User: The target is peptide deformylase 1: MAIRSIRKYGDELLRKKSRKVEKIDKRLLTLIDDMFETMYNADGVGLAAPQVGILKRLVVIDVGEGPVVLINPEILETSGKAVDVEGCLSIPERQGEVERPTYVKAKALNEKGEEIVIEAEDLFARAICHETDHLNGVLFVDKLAESEGN

The starting minibinder is: GEYEELLKRIKKFRKKLLKKFKELEAKGNFPKFLKRSYLLQFRFLDRAIRFAKNPKKIPKKYRRYYIDFIKRMLDKMDEALKKNEIAVFKF

Modelled complex:
């Protein structure tokens, strides 16, 4: 496992669409391990492969209960909404309010190539939305909510 | 052991957060924005408690990084609590 350099806001790579993972080989498994080490070391609850310079549809998440791998994630269903503050490992100097679903149903492959279906709530749902946006070149600063009292 | 010590730290902070949450509720001036931050923190802490009780869920290769990560998250949450600020999760 090794720490990878996190791409920062202003890097055009963060705006590119990531390609589907076609096979799960040793290189991808090494990338997954490196992404978890990188995420934990930076005190993040999620990380997408484009944030470490790799344009693949791969996401790693840990919202407190351990590592989750999402390969080629697809959001199937969303419901609810909440406005909460988000940060991003690629934009360390900013935070902002973003409206997200409070429930997300998603499918993906795990690191073994098995299809999994995840029903996520609260922080986990938010993490899935935030990371899948990265795969499409979308950053949370694109989705800042309007202040209610303004 | 190490997981038992981690569990104690998580539970201690959760009690501290809950005490402050109840204090703010009783005063009737609990900003909606801050309240939501506390609720997200409770969900994170409750997940971390479940892990610390059953650490076999995390592959051995990640356990050291996870333990250090939880400790640093608790420190950041405690700092935010002392300043009456939200805790910001980084995605």
């Amino acid at each position: 496992m090794a720490i990878r350099s996190i791409r920062k806001y202003g890097d055009e790579l963060l705006r590119k669409k990531s390609r589907k993972v076609e096979k799960i080989d040793k290189r991808l498994l090494t990338l997954i391990d490196d992404m978890f080490e990188t995420m934990y070391n930076a005190d993040g609850v999620g990380l997408a492969a484009p944030q470490v310079g790799i344009l693949k549809r791969l996401v790693v998440i840990d919202v407190g209960e351990g590592p989750v791998v999402l390969i080629n994630p697809e959001i199937l269903e969303t419901s609810g909404k909440a406005v909460d503050v988000e940060g991003c490992l690629s934009i360390p100097e900013r935070q902002g309010e973003v409206e997200r679903p409070t429930y997300v149903k998603a499918k993906a492959l795990n690191e073994k190539g098995e299809e999994i279906v995840i029903e996520a709530e609260d922080l986990f749902a938010r993490a899935i939305c935030h990371e899948t946006d990265h795969l499409n070149g979308v950053l949370f600063v694109d989705k800042l909510a309007e202040s209610e009292g303004n | 052991g190490e997981y038992e010590e981690l569990l104690k730290r998580i539970k201690k902070f959760r009690k501290k957060l809950l005490k402050k949450f109840k204090e703010l509720e009783a005063k009737g001036n609990f900003p909606k924005f801050l309240k939501r931050s506390y609720l997200l923190q409770f969900r994170f802490l409750d997940r971390a408690i479940r892990f610390a009780k059953n650490p076999k869920k995390i592959p051995k290769k990640y356990r050291r990084y996870y333990i250090d990560f939880i400790k640093r998250m608790l420190d950041k949450m405690d700092e935010a609590l002392k300043k009456n600020e939200i805790a910001v999760f980084k995605f």

Model: None of these binders has been made or tested, so all structures and outcomes are computed predictions.

User: The first mutant combines F33L and I58V. Binder Phe33, in helix 2, rests against target Val85 and Glu97, while Ile58, in a binder loop, has no lasting contact. Is the pair an upgrade?

Model: Yes, a large predicted upgrade, and it becomes the baseline. Leu33 keeps both contacts and adds target Val83, and Val58 reaches target Pro67. The added nonpolar packing may outweigh the hydrogen bonds that binder Arg36 and Phe91 lose, though neither change can be credited alone.

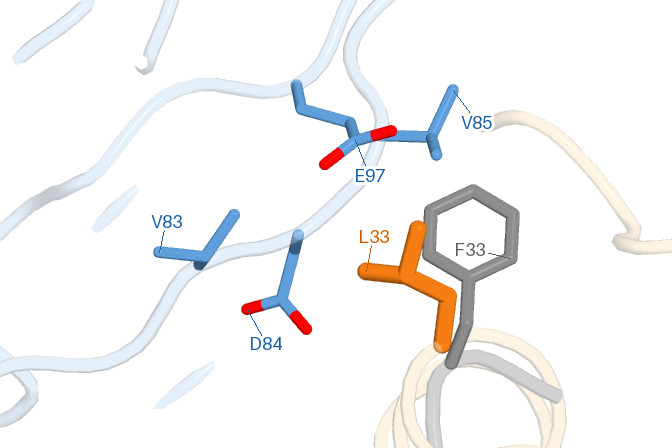
F33L beside target Val83, Val85 and Glu97, with the old side chain gray, the new one orange and target residues blue. Here and below, any dashes link polar atoms that lie close in one sampled model; the discussion ignores those that don't recur across predictions.

User: Binder Arg50, in helix 2, forms a salt bridge with target Glu65. Rate R50K for its effect on binding.

Model: Neutral, most likely, by the prediction, so the baseline stays. Lys50 keeps the positive charge but makes no persistent contact, which suggests that this bridge contributes little.

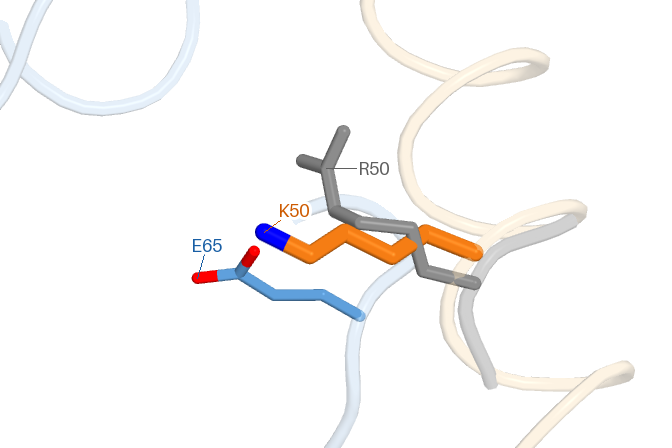
R50K shown with target Glu65.

User: Binder Arg47, in helix 2, lies against target Val63, Gly64 and Glu65. R47Y would impair recognition of the target. True?

Model: Not true; predicted recognition stays steady, and the change is not kept. Tyr47 covers the same three residues, so covering this loop may matter more than bringing a positive charge.

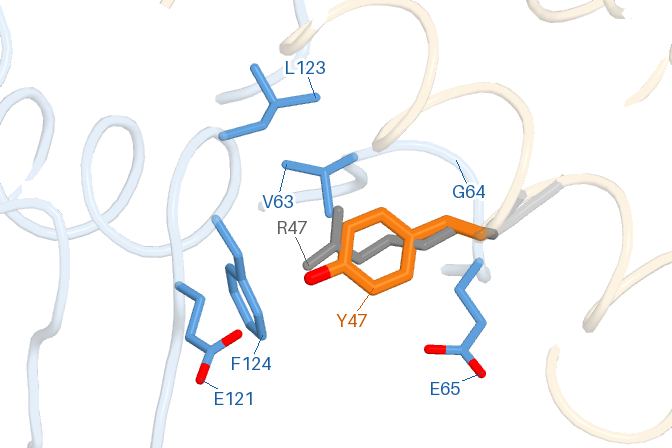
R47Y beside target Val63, Gly64 and Glu65.

User: Binder Arg36, in helix 2, forms a salt bridge with target Asp84, and Ile86, in the binder's tail, touches target Val85. Is R36E with I86V an upgrade?

Model: No, more of a sidegrade in the prediction, and the baseline holds. Glu36 puts a like charge near Asp84 and the shorter Val86 loses its contact, while binder Leu33 gains one with Asp84. Neither original interaction appears essential.

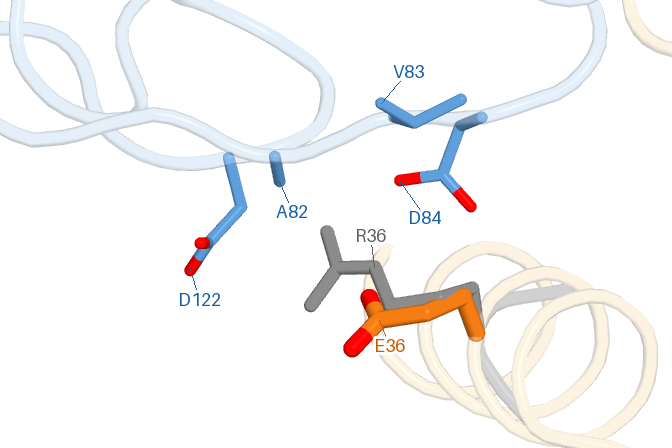
R36E among target Val83, Asp84 and Asp122.

User: The binder's last residue, Phe91, nestles among target Val45, Glu86, Leu123, Arg126, Ala127 and His130, with a backbone hydrogen bond to Gly87. How do you rate F91H?

Model: Most likely neutral for predicted binding, so Phe91 stays. His91 gives up packing with target Glu86, Leu123 and Arg126, but hydrogen-bonds to Glu131 and, through its backbone, to Gln51 and Leu89. The polar gains may offset the lost packing.

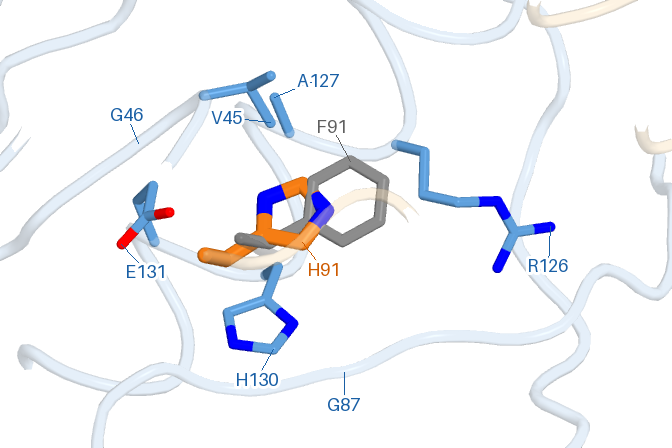
F91H surrounded by target Val45, Ala127, His130 and Glu131.

User: Binder Ala48, in helix 2, only grazes target Gly64. A48E would impair recognition. True?

Model: True, recognition is predicted to suffer, and the change is dropped. Glu48 lies against Gly64 and forms a backbone hydrogen bond with it, but brings its carboxylate close to target Asp62. Repulsion between the acids probably costs more than the new contacts return.

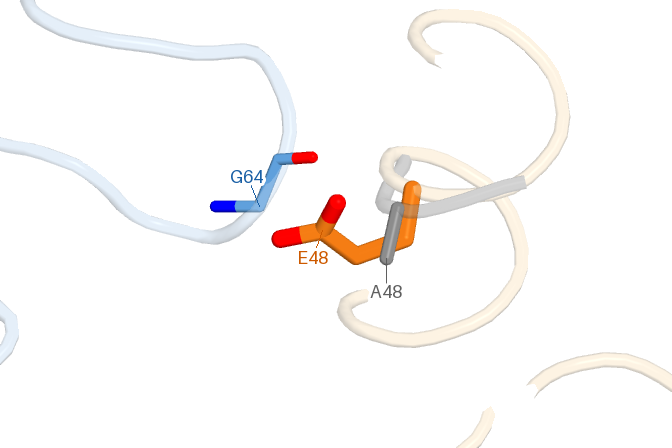
A48E next to target Gly64.

User: In the binder's tail, Phe89 contacts target Val45 and Leu123 and pairs its backbone with Gly87. Is F89R an upgrade?

Model: No, a large predicted downgrade, so Phe89 stays. Arg89 keeps the same partners, but a charged group probably suits those hydrophobic side chains much less than a ring does. Despite new hydrogen bonds elsewhere, binder Leu40, Phe44 and Arg47 each lose a contact, hinting that helix 2 sits less snugly.

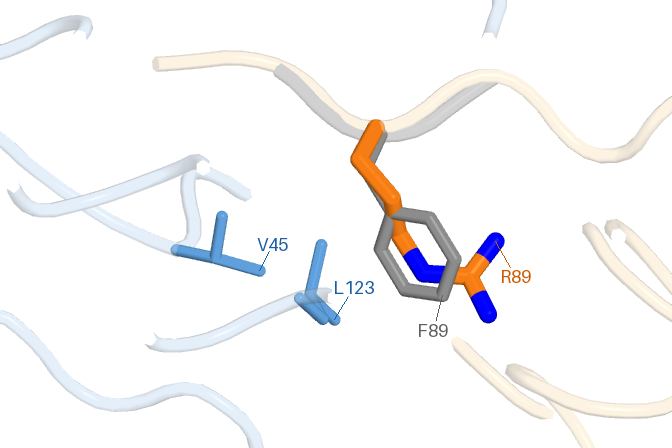
F89R with target Val45 and Leu123.

User: Binder Arg72, in helix 3, has a salt bridge to target Asp43 and a hydrogen bond to the backbone of target Tyr40. Binder Phe91 fills the pocket by target Val45 and His130. Rate R72N with F91W.

Model: Harmful, most likely, according to the prediction, and neither is kept. Asn72 hydrogen-bonds to Asp43 but loses the salt bridge and the Tyr40 bond. Trp91 retains the pocket contacts and adds target Glu131. The cost could come from the lost arginine or the bulkier ring; this mutant cannot separate them.

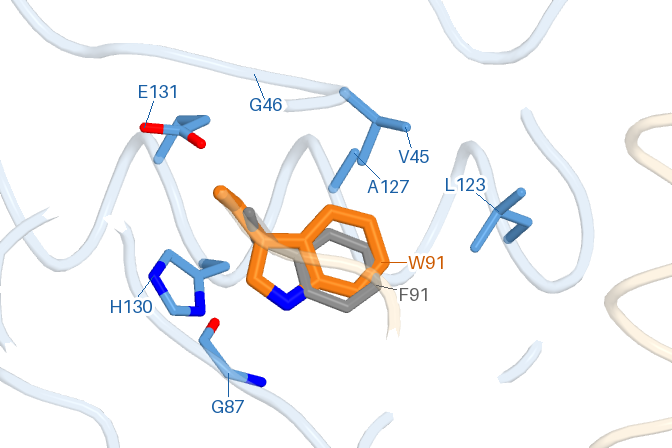
F91W amid target Val45, Leu123, His130 and Glu131.

User: Binder Arg36 pairs with target Asp84, and binder Phe91 occupies that same pocket. R36W with F91D would impair recognition. True?

Model: True, predicted recognition is severely impaired, and the baseline stands. The binder cannot be placed reliably on the target, so there are no new contacts to interpret. An aspartate in a partly hydrophobic pocket near target Glu131 is a plausible cause, but Trp36 may contribute.

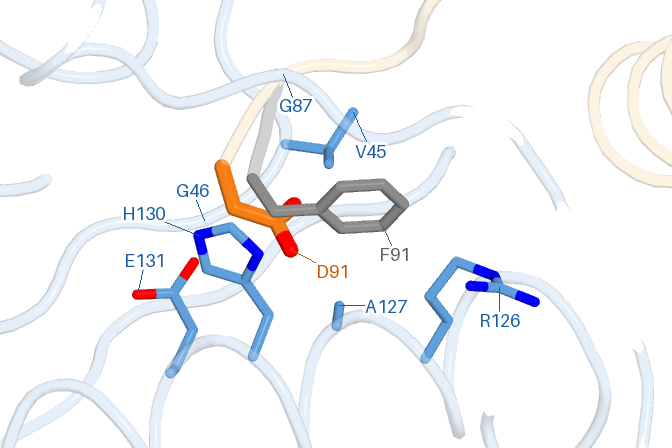
F91D with target Val45, Arg126, His130 and Glu131.

User: Binder Tyr62, in helix 3, touches target Met1, Phe36 and Pro67 and hydrogen-bonds to Asp33. Binder Arg47 covers target Val63 through Glu65. Is R47M with Y62E an upgrade?

Model: No, a predicted downgrade, and it is set aside. Met47 keeps the loop contacts and adds target Phe124, whereas Glu62 loses the ring's packing and sits near the negative Asp33. That makes Y62E the likelier culprit, although it is not tried alone.

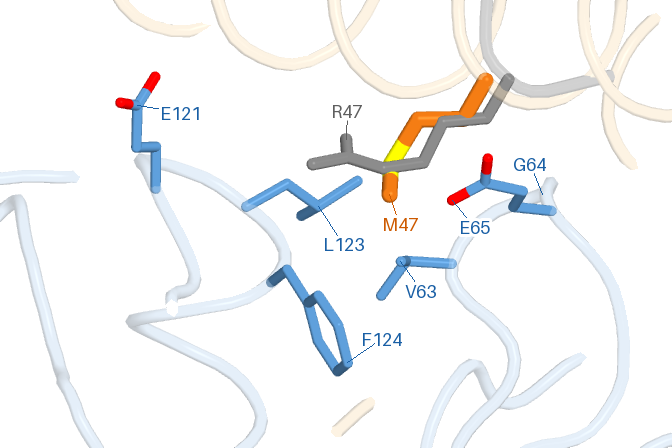
R47M near target Val63, Gly64, Glu65 and Phe124.

User: Rate R47Q, again replacing the binder arginine that lies along target Val63, Gly64 and Glu65.

Model: The prediction is most likely neutral, leaving the baseline as it is. Gln47 touches Gly64 and Glu65 and hydrogen-bonds to the Val63 backbone. As with tyrosine, an uncharged side chain that reaches this loop seems sufficient.

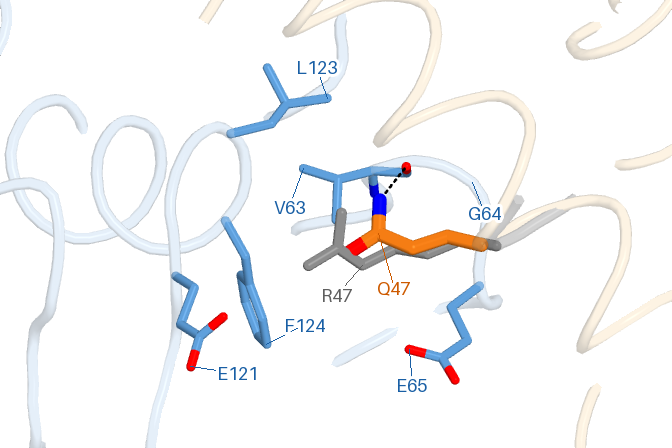
R47Q alongside target Val63, Gly64 and Glu65.

User: Is R36E alone an upgrade? Binder Arg36 still has its salt bridge to target Asp84.

Model: No, a predicted sidegrade, so Arg36 remains. Glu36 rests against Asp84 despite their like charges, and binder Leu33 loses touch with target Val83. The site may be exposed enough for water to screen the charges.

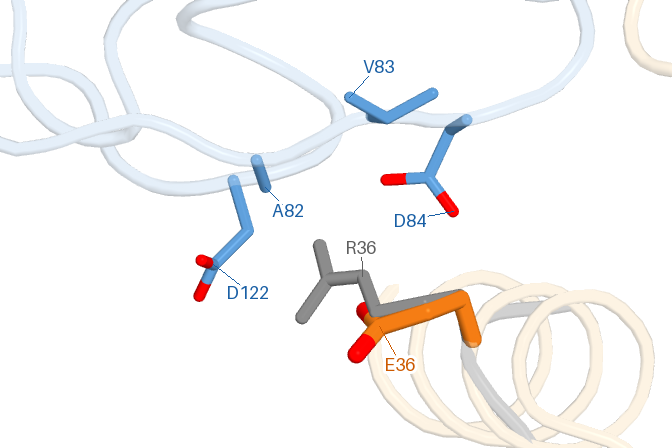
R36E beside target Val83 and Asp84.

User: Binder Tyr62 hydrogen-bonds to target Asp33 and contacts target Met1, Phe36 and Pro67. Y62F would impair recognition. True?

Model: Not true; modelled recognition holds steady, and the baseline is unchanged. Phe62 loses the hydrogen bond and the Pro67 contact but still touches Met1, Asp33 and Phe36. Together with the mutant containing Glu62, this suggests that the ring matters more than its hydroxyl.

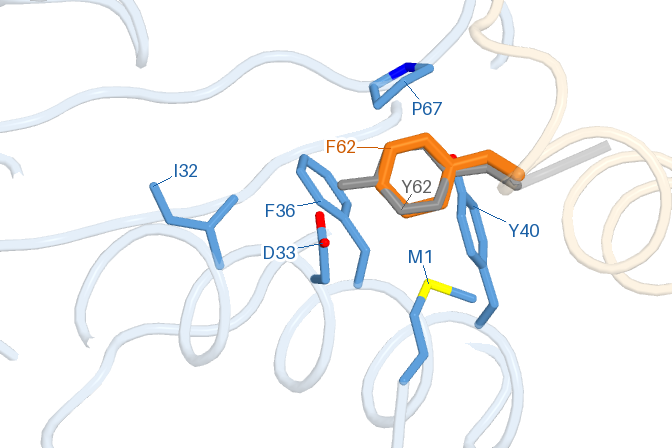
Y62F among target Met1, Asp33, Phe36 and Pro67.

User: Back at binder Arg47, which spans target Val63, Gly64 and Glu65, is R47I an upgrade?

Model: No, a large downgrade in the prediction, and it is discarded. Ile47 misses Val63, binder Phe51 loses Glu65, and binder Lys61 and Tyr62 lose packing against target Asp33. Tyrosine, methionine and glutamine all reach Val63, so the short, beta-branched isoleucine may fit poorly and shift the binder's seating.

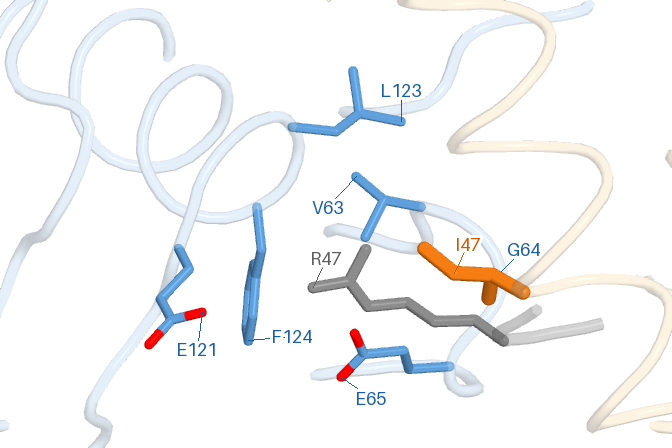
R47I shown with target Val63, Gly64 and Glu65.

User: Binder Phe51, in helix 2, leans on target Glu65. Rate F51Y.

Model: Neutral, most likely, for computed binding, so Phe51 stays. Tyr51 makes the same contact, and its hydroxyl apparently finds no partner. Binder Arg43 gains a salt bridge to target Glu121, without evident benefit.

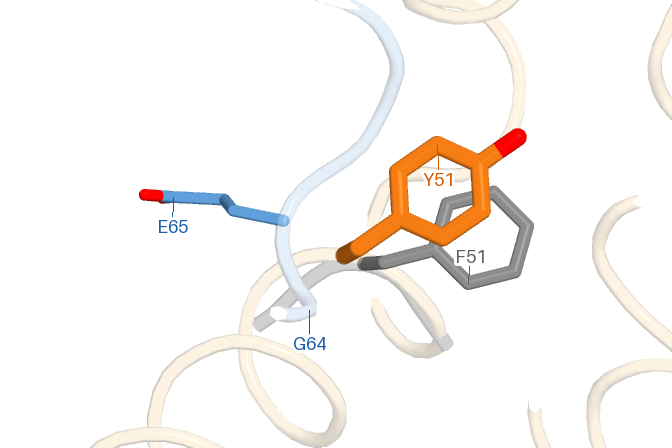
F51Y next to target Gly64 and Glu65.

User: Binder Tyr66, in helix 3, contacts target Tyr40, Asp62 and Gly64, and hydrogen-bonds to the Gly64 backbone. Y66K would impair recognition. True?

Model: Not true; recognition is predicted to improve, and this mutant becomes the baseline. Lys66 keeps the Tyr40 contact and the Gly64 hydrogen bond while forming a salt bridge with Asp62. Complementing that acid is the likely gain, consistent with the penalty when binder Glu48 approaches it.

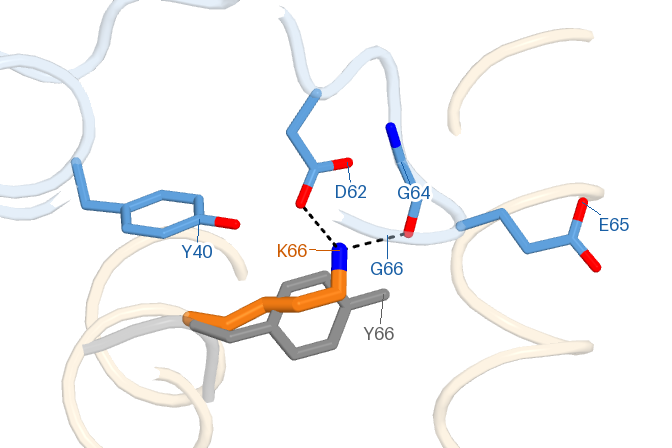
Y66K among target Tyr40, Asp62 and Gly64.

User: Binder Phe44, in helix 2, sits against target Val63, Gly64 and Leu123, and binder Arg72 holds target Asp43 and the Tyr40 backbone. Is F44V with R72K an upgrade on the new baseline?

Model: No, a large predicted downgrade, and neither is kept. Val44 only brushes Val63 and Leu123. Lys72 preserves the salt bridge but loses the Tyr40 bond, and binder Arg36 and Phe51 lose contacts too. A gap left by the missing ring is a likely cause, though R72K may share the blame.

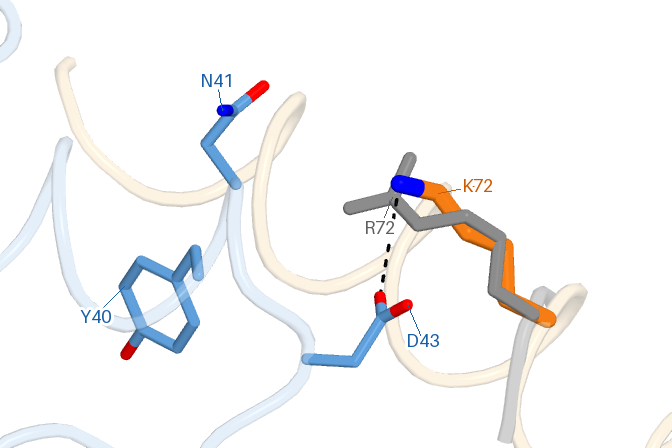
R72K beside target Tyr40, Asn41 and Asp43.

User: Which design comes out best overall?

Model: The one carrying F33L, I58V and Y66K, which is predicted to be far better than the start: GEYEELLKRIKKFRKKLLKKFKELEAKGNFPKLLKRSYLLQFRFLDRAIRFAKNPKKVPKKYRRYKIDFIKRMLDKMDEALKKNEIAVFKF

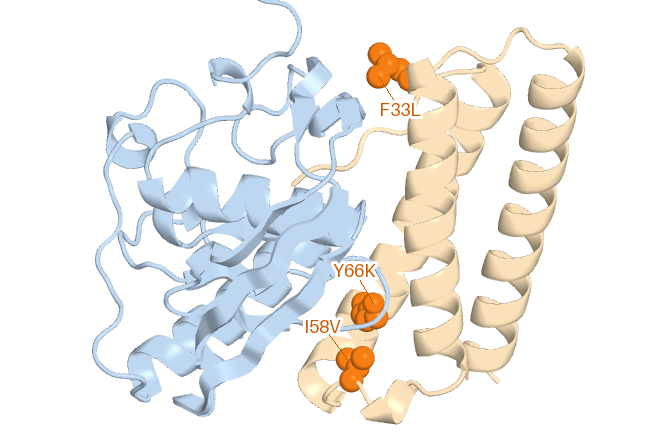
The whole final complex, with the target pale blue, the binder pale orange and side chains that differ from the start as orange spheres.

User: What does this target want from a binder?

Model: The predictions favor hydrophobic packing around target Val45, Val63 and Leu123, supplied by binder Phe44 and Phe89, and a tail whose backbone pairs with target Val45 and Gly87. They favor rings at binder position 91, where histidine also serves, and at 62, where tyrosine or phenylalanine will do. Binder Leu33 and Val58 are favored as a pair, and position 47 suits a side chain that reaches target Val63.

Positive charge appears useful at particular places: binder Lys66 against target Asp62 and, less certainly, binder Arg72 against target Asp43. The salt bridges from binder positions 36 and 50 seem dispensable.

In the binder, the predictions argue against glutamate at 48, arginine at 89 and isoleucine at 47. On the weaker evidence of paired changes, they also discourage acids at 62 or 91, a small side chain at 44 and replacing Arg72.